# A minibinder for ribosome-binding factor A, side chain by side chain

Let's begin with a phenylalanine. It sat on a target loop, just ahead of a strand, where the first and third helices of a 68-residue minibinder met it. The target was ribosome-binding factor A from an unclassified member of the Spirochaetota. Every structure and every change in binding here was computed, not measured.

Here is the target: MDYRTQKLEELIKEKLSLLLVKGLKDPRLLDSFITILDVKLARDGRSAKVIISVIGSEKEKSDAIRGFESARGFIQMKIGKELRVKYIPHLYFQLDDETEDRVRLVHRLIELERGEE

And the starting binder: DRERREATEAYREARRELRRAPESELRPVLRRAARRFRRLQRAFGEGVSRSIRRQLNDFLNMLLRAVR

The two are predicted to dock like this:
């Protein structure tokens, strides 16, 4: 694991987290319970996945993603000004897969308790 | 679910305070939010879902790192 890549991922995560609470005005981002869990840079450094956790309905989750996508240009501009890199990576916003893993685990436990296989 | 709504309201309150505060005061605001979140989690007891507890804790950790 490259320390420079890890440092940039953490810096993007930190700046985005501050921007979320201080600077983004989209109601879909203001009214939803959102946490930035992780930022993963692509190997070429030209893009990054932003992993987001949202507590709420499926509508609130999709609205949060749409809010981030609508604000992508603004986010990249603001974060780019604060970074010392030549180019801010393009940000792709994704919901956390952990919710799927939890649903699968709970479903499996229910099946075992009821004897369903 | 009432516990999810209470957690969301506490989160929204913390965000409103952070929005108003100057950047130099963000750590004190986050410490107050952390105390409120801990009291809330104790009041819920074992009924609070692990995902809600994790989300509250991750939010605090995310921002405490960011204002370091």
């Amino acid at each position: 694991m490259d320390y420079r890549t890890q440092k940039l991922e953490e810096l993007i995560k930190e700046k985005l987290s501050l921007l979320l609470v201080k600077g983004l005005k989209d109601p879909r981002l203001l009214d939803s319970f959102i946490t930035i869990l992780d930022v993963k840079l692509a190997r070429d450094g030209r893009s990054a996945k932003v992993i987001i956790s949202v507590i709420g309905s499926e509508k609130e989750k999709s609205d949060a993603i749409r809010g981030f996508e609508s604000a992508r240009g603004f986010i990249q501009m603001k974060i780019g000004k604060e970074l010392r890199v030549k180019y801010i990576p393009h940000l792709y916003f994704q919901l956390d897969d952990e919710t799927e893993d939890r649903v699968r685990l709970v479903h499996r436990l229910i099946e075992l308790e009821r004897g369903e296989e | 679910d009432r516990e999810r709504r209470e957690a969301t309201e506490a989160y929204r309150e913390a965000r409103r305070e952070l929005r108003r505060a100057p950047e130099s005061e963000l750590r004190p605001v986050l410490r107050r939010a952390a105390r409120r979140f801990r009291r809330l989690q104790r009041a819920f007891g074992e009924g609070v879902s692990r995902s809600i507890r994790r989300q509250l804790n991750d939010f605090l950790n995310m921002l405490l790192r960011a204002v370091r």

That phenylalanine was target F33, and binder Y11, Q55 and L56 gathered around it. Along binder helix 1, Y11, R12 and R15 hydrogen-bonded to the target's backbone. Further along helix 3, F59, M62, L63 and A66 lay against the target helix bearing E14, S17, L18 and V21. This design was our first running best.

## Step 1: S51D

Here's what S51D did to this binder: it left predicted affinity about the same. On helix 3, the serine had only grazed target I55 and R102, and the aspartate found no lasting partner, so there was apparently little to lose. We kept the starting design.

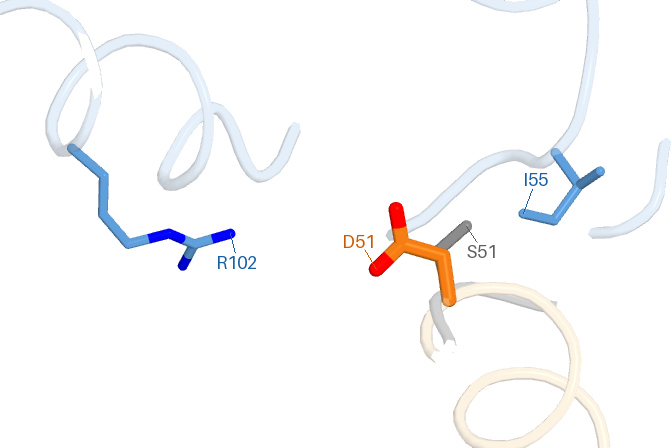
S51D beside target I55 and R102, with the old side chain gray, the new one orange and target residues blue. Here and below, any dashes link polar atoms that lie close in one sampled model; some don't hold up in repeat predictions, and the text doesn't count them.

## Step 2: A7E/R19V/R65H

The consequence of A7E/R19V/R65H was greatly weakened predicted binding. On helix 1, A7 had brushed target F33 and the backbone of R19 had hydrogen-bonded to target K22. On helix 3, R65 had hovered near target E10 and E14. The variant could not be placed reliably and was dropped. A charge beside F33 may have hurt, but we can't separate the three mutations.

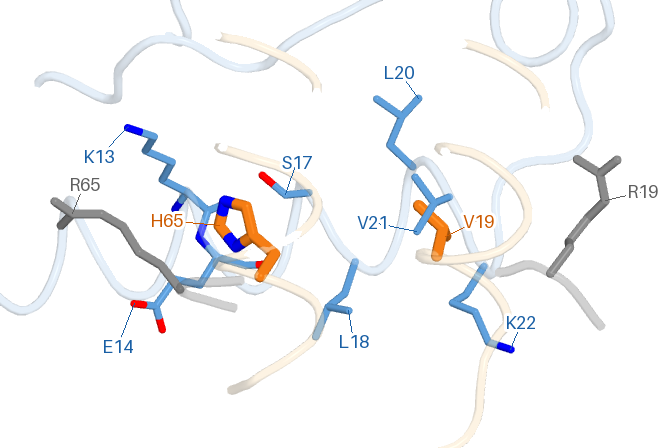
R65H and R19V overlaid on the earlier pose, with target residues including E14, V21 and K22.

## Step 3: L18E/L56I/F59M

We tried L18E/L56I/F59M, and modelled binding dropped steeply. Binder L18, on helix 1, had offered its backbone to target K22, while L56 and F59, on helix 3, had rested on target F33 and V21 respectively. No trustworthy complex emerged, perhaps because these hydrophobic contacts were reshaped just as a leucine became an acid. The running best stood.

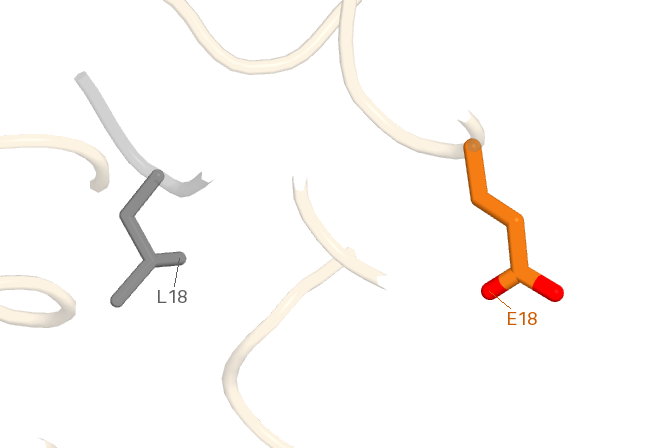
L18E overlaid on the earlier pose, with no target residue near enough to draw.

## Step 4: A7R

Predicted affinity after A7R was sharply reduced. The small helix 1 alanine had sat at the edge of target F33, and with arginine there the binding geometry became uncertain. A long, charged side chain probably fitted poorly beside that ring, which would also apply to the glutamate in step 2. Alanine stayed.

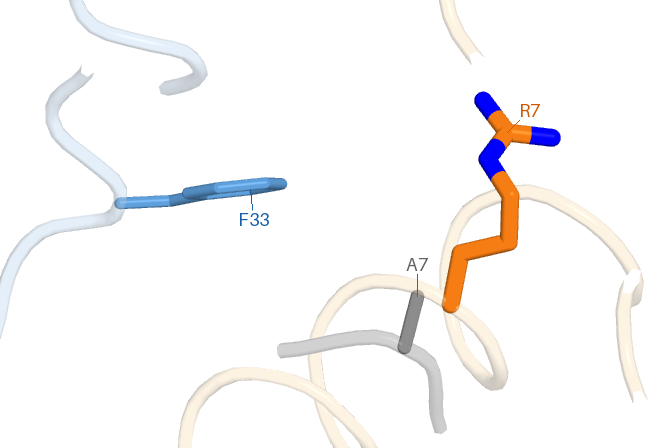
A7R beside target F33.

## Step 5: A66G

Here's what A66G did: it lowered computed affinity a great deal. Near the end of helix 3, the alanine's methyl group had nestled against target E14 and L18. Glycine removes that methyl and tends to loosen helices, and either effect could explain why no convincing pose remained. We kept A66.

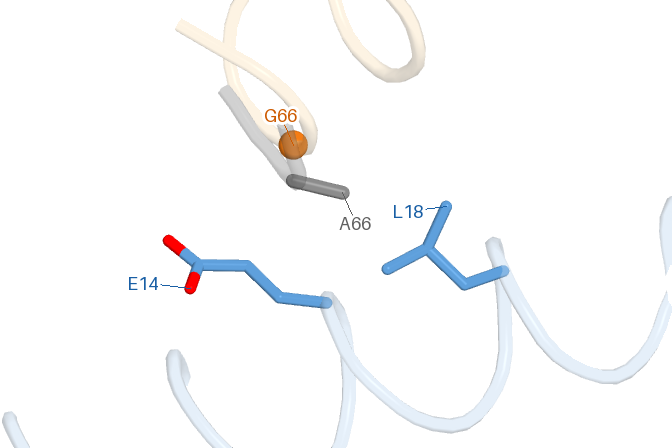
A66G overlaid on the earlier pose, with target E14 and L18.

## Step 6: R4F/R54N/F59V

The consequence of R4F/R54N/F59V was much weaker binding in the model. R4, on helix 1, had leaned on target I55. On helix 3, R54 had formed a salt bridge with target E98, and F59 had covered target V21. Losing the charge pair or shrinking the ring could have been costly, but without a dependable structure that remained a guess. None was retained.

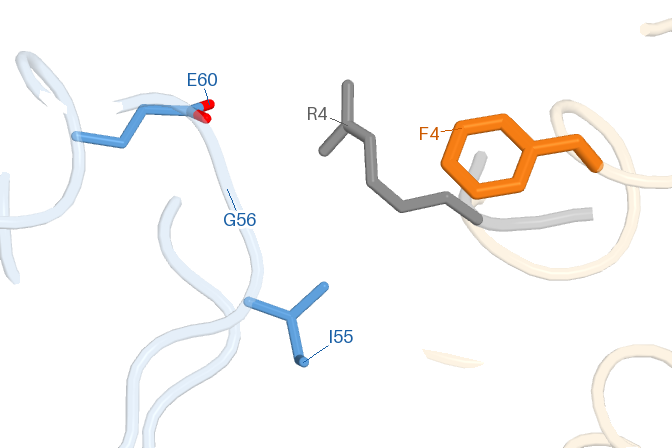
R4F overlaid on the earlier pose, with target I55, G56 and E60.

## Step 7: Q55A

We tried Q55A, and binding rose substantially, per the model. This helix 3 glutamine had looked busy. It touched target F33, S53 and I55, and hydrogen-bonded to T35, S53 and the backbone of F33 and S53. Alanine kept the F33 contact and used its own backbone to bond with T35. Elsewhere, binder Y11 settled against target I34 and binder R54 against target L37, although binder R50 came near the like-charged target R104.

Why might giving up hydrogen bonds help? A buried amide has to shed its water, and its bulk may have held the helix off the target's strands. The Q55A design became the running best.

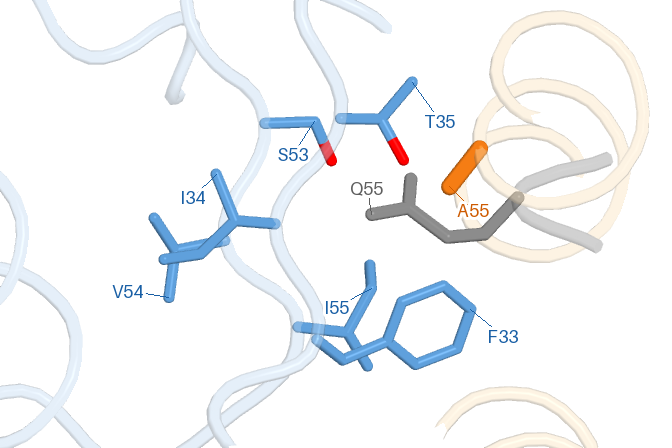
Q55A among target F33, I34, T35, S53, V54 and I55.

## Step 8: R12N/S49P/S51A

Expected affinity after R12N/S49P/S51A was far lower. R12, on helix 1, had reached the backbone of target D31 and paired with target E60. S49, in a loop, had no regular partner, and S51 only skimmed target I55. The variant had no well-defined pose. Asparagine's shorter reach or proline's constraint just before helix 3 might have been responsible. We stayed with the Q55A design.

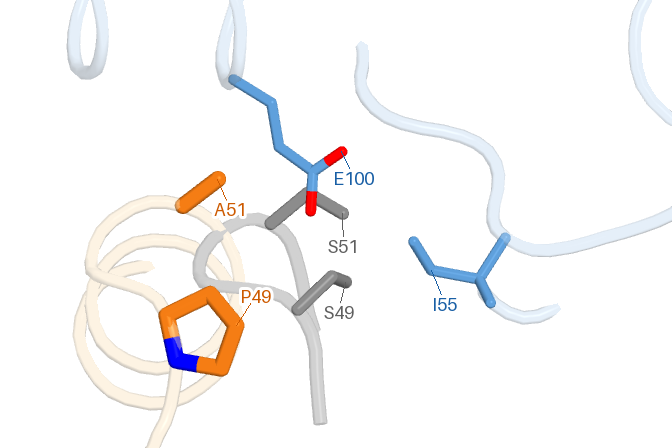
S51A and S49P overlaid on the earlier pose, with target I55 and E100.

## Step 9: T8Y/S51N/F59K

Here's what T8Y/S51N/F59K did: it cut predicted affinity severely. T8, on helix 1, had lightly touched target F33, as S51 had target I55, while F59 had lain against target V21. Lysine on that hydrophobic patch was a natural suspect, though tyrosine could also have crowded F33. The complex was too uncertain to tell us, and all three were discarded.

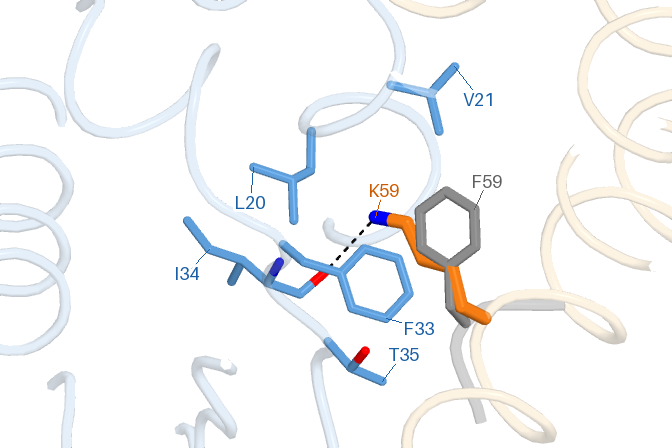
F59K with target L20, V21, F33, I34 and T35.

## Step 10: L18V/L26H/R54E

The consequence of L18V/L26H/R54E was a large loss of computed binding. Binder L18 had engaged target V21 and K22, L26 on helix 2 had also met K22, and R54 had rested on target L37. No reliable arrangement was found. Plausibly the packing around K22 suffered, or the new glutamate was repelled by nearby target acids such as D96. The running best was unchanged.

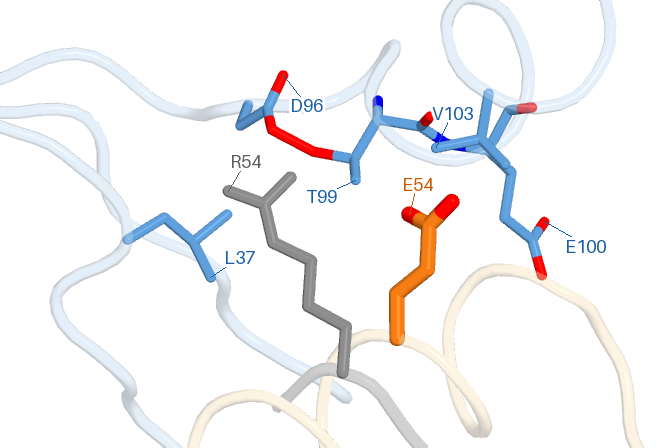
R54E overlaid on the earlier pose, with target residues including L37, D96 and E100.

## Step 11: N61D

We tried N61D, and modelled binding fell a long way. Neither residue at this helix 3 position held a contact with the target. The only other change was that binder R50 no longer sat near target R104, which should, if anything, have eased repulsion. The contacts didn't explain this result. We kept the asparagine.

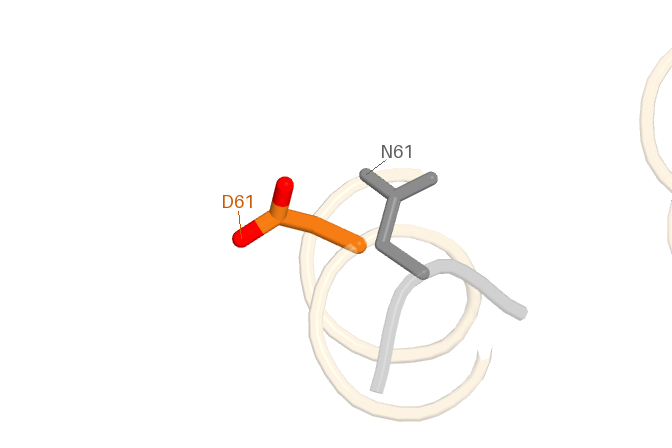
N61D, with no target residue near enough to draw.

## Step 12: L63I

Predicted affinity after L63I was greatly reduced. On helix 3, leucine had spanned target S17, L18 and V21, whereas isoleucine missed L18. Binder R15 also lost a hydrogen bond to the backbone of target L30, and binder L26 left target K22, although binder A55 gained target I55. Moving the branch closer to the backbone seemed enough to disturb the wider fit, so leucine stayed.

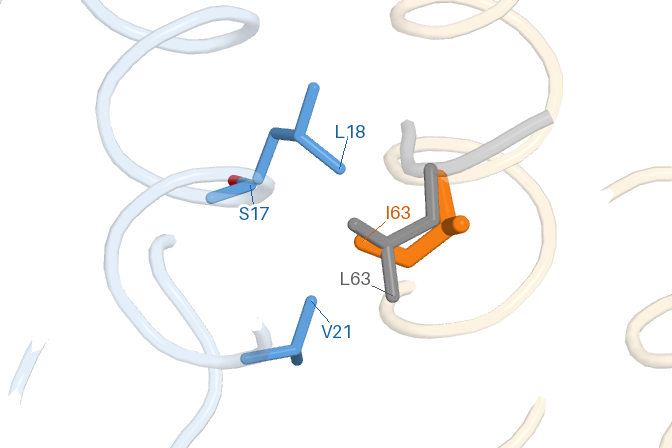
L63I against target S17, L18 and V21.

## Step 13: L18I/L56T/D58N

Here's what L18I/L56T/D58N did: it raised predicted affinity. On helix 3, D58 had simply rested on target L37. Asparagine kept that contact and hydrogen-bonded to target K13, T35 and the backbone of I36. An amide can donate hydrogen bonds as well as accept them, which may have suited this strand.

Meanwhile, binder I18 lay against target V21 and K22, but binder positions 18, 19 and 21 lost their backbone bonds to K22. T56 largely withdrew from target F33, while binder A7 closed in on it and binder Y11 traded packing on target I34 for S32. No mutation could take sole credit, and all three joined Q55A in the running best.

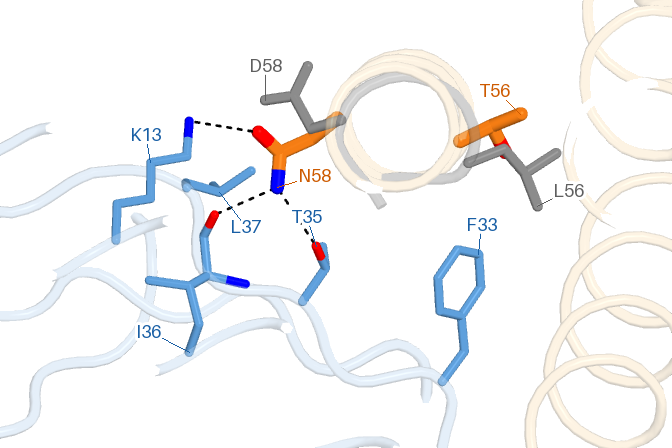
D58N and L56T with target K13, F33, T35, I36 and L37.

## Step 14: R15Y

The consequence of R15Y was far weaker modelled binding. This helix 1 arginine had lain across target V21 and L30 and hydrogen-bonded to the backbone of L24. Tyrosine kept only V21, and the binder shifted. Its R19 and A21 picked up contacts around target K22 and L30, but its R4, A7 and Y11 came away from target I55, F33 and S32 respectively. A rigid ring probably couldn't reach into the loop as a flexible donor could. We kept R15.

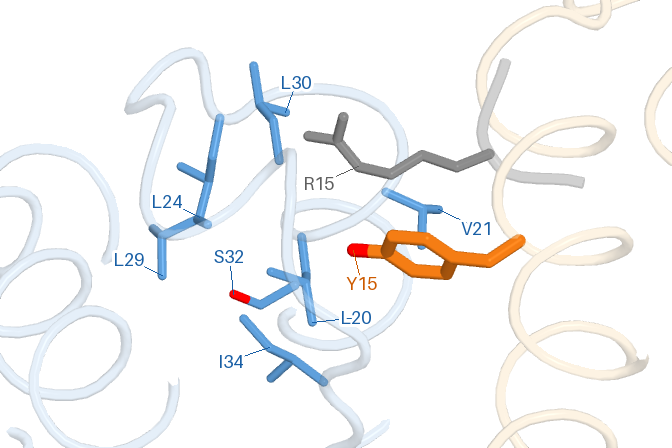
R15Y with target residues including V21, L24, L30 and S32.

## Step 15: Y11K/R19H/N58F

We tried Y11K/R19H/N58F, and binding dropped heavily, per the model. All three original residues had hydrogen-bonded to target backbone: Y11 at I34, R19 at V21, K22 and L24, and N58 at I36. Y11 had also covered target S32 and F33. The replacements were probably ill suited to those jobs, though the pose was too doubtful to inspect. None went forward.

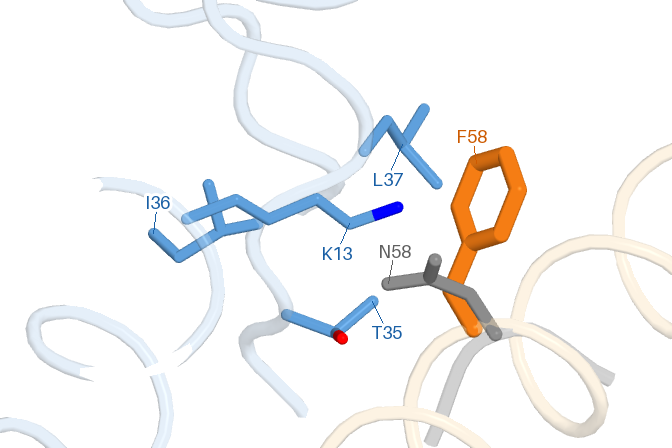
N58F overlaid on the earlier pose, with target K13, T35, I36 and L37.

## Step 16: N58Y/F59L/R65M

Computed affinity after N58Y/F59L/R65M was much reduced. On helix 3, N58 had bonded to the target strand, F59 had bridged target V21 and F33, and R65 had just reached target E10. The variant found no clear placement. As in step 15, a ring may have been too bulky at position 58, but again it came with other mutations. The running best held.

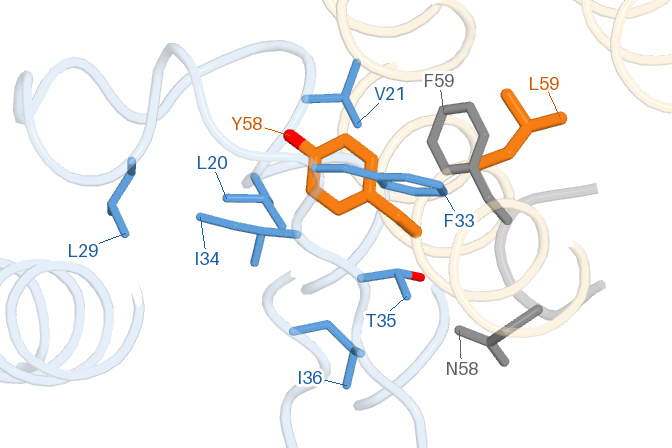
N58Y and F59L overlaid on the earlier pose, with target residues including V21, F33, T35 and I36.

## Step 17: L30F/S51V/M62F

Here's what L30F/S51V/M62F did: it improved predicted affinity. On helix 3, M62 had been touching only target S17, whereas phenylalanine spread over S17, L18 and V21. Binder position 51 exchanged hydrogen bonds to target D101 for packing against E98. On helix 2, binder L30 had lacked a steady partner, and F30 just brushed target L18. The backbones of binder I18 and A21 also regained their bonds to target K22.

Fuller coverage of the target helix was a reasonable explanation, although M62F was never tested alone. All three entered the running best.

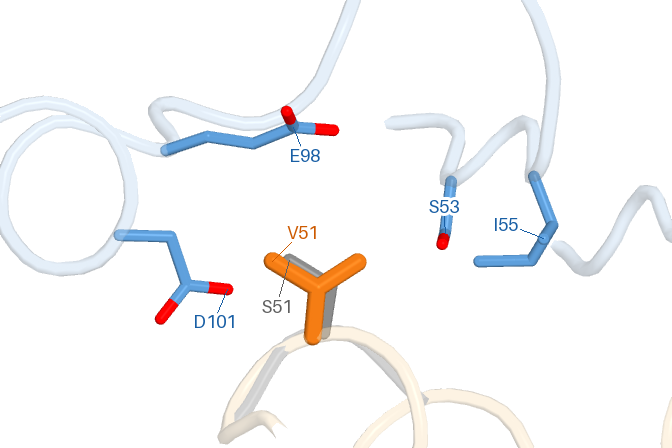
S51V with target S53, I55, E98 and D101.

## Step 18: R15K

The consequence of R15K was roughly preserved binding in the model. Like arginine, lysine lay on target V21 and L30 and bonded to the backbone of L29 and L30, though it gave up L20. A flexible chain with a positive tip apparently supplied what tyrosine had not. With no clear gain, we kept arginine.

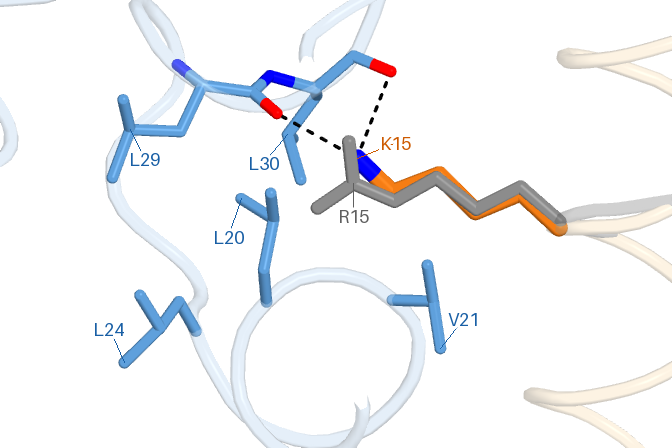
R15K with target L20, V21, L24, L29 and L30.

## Step 19: R15E/S49K/R50M

We tried R15E/S49K/R50M, and predicted binding plunged. Binder S49 had no stable contact and R50 only grazed target D101, but R15 had bonded to the backbone of target L20, L29 and L30. Glutamate cannot donate to backbone carbonyls, which made it the likeliest, though unproven, reason that no credible complex appeared. The variant was set aside.

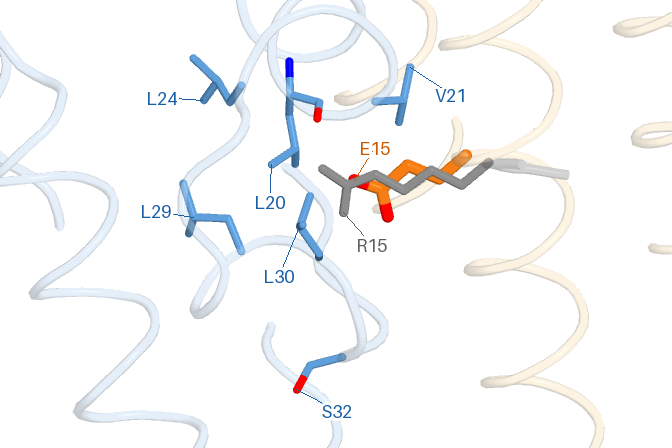
R15E overlaid on the earlier pose, with target residues including L20, V21, L29 and L30.

## What this target wanted

The best design overall came from step 17. It carried L18I/L30F/S51V/Q55A/L56T/D58N/M62F, had a confidently modelled interface, and was predicted to bind far better than the start.

Here is its sequence: DRERREATEAYREARREIRRAPESELRPVFRRAARRFRRLQRAFGEGVSRVIRRATNNFLNFLLRAVR

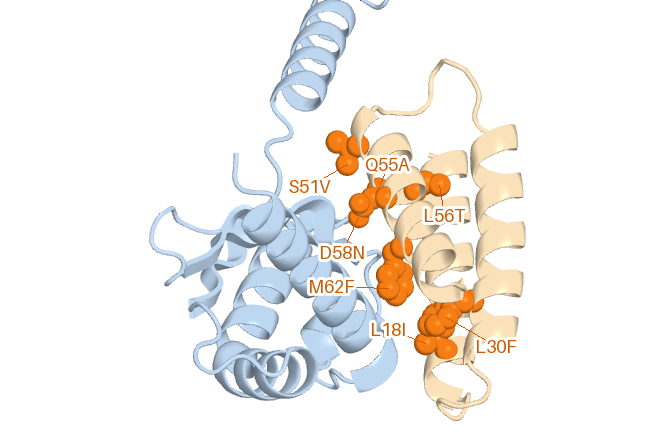
The whole final complex, with the target pale blue, the binder pale orange and side chains that differ from the start as orange spheres.

So what should you take away? Around target F33, the predictions favored small residues alongside aromatic ones: alanine at binder positions 7 and 55, with Y11, F37 and F59 completing the enclosure. Over target S17, L18 and V21, they favored well-fitted hydrophobic side chains, including I18, F59 and F62 in the best design. Single mutations also supported keeping binder L63 and A66.

For the target's exposed backbone, they favored hydrogen-bond donors of suitable reach. That meant arginine or lysine at binder position 15, facing target L29 and L30. On the evidence of combined mutations, it also meant tyrosine at 11 and asparagine at 58, facing target I34 and I36. At the rim of the best design, binder R54 and R65 paired with target D96 and E14.

The predictions argued against a long, charged residue at binder position 7, tyrosine at 15, glutamine at 55, isoleucine at 63, glycine at 66 and, for reasons unexplained, aspartate at 61. More tentatively, because other mutations came along, they disfavored an acid at 15, a ring at 58 and each replacement tried for F59.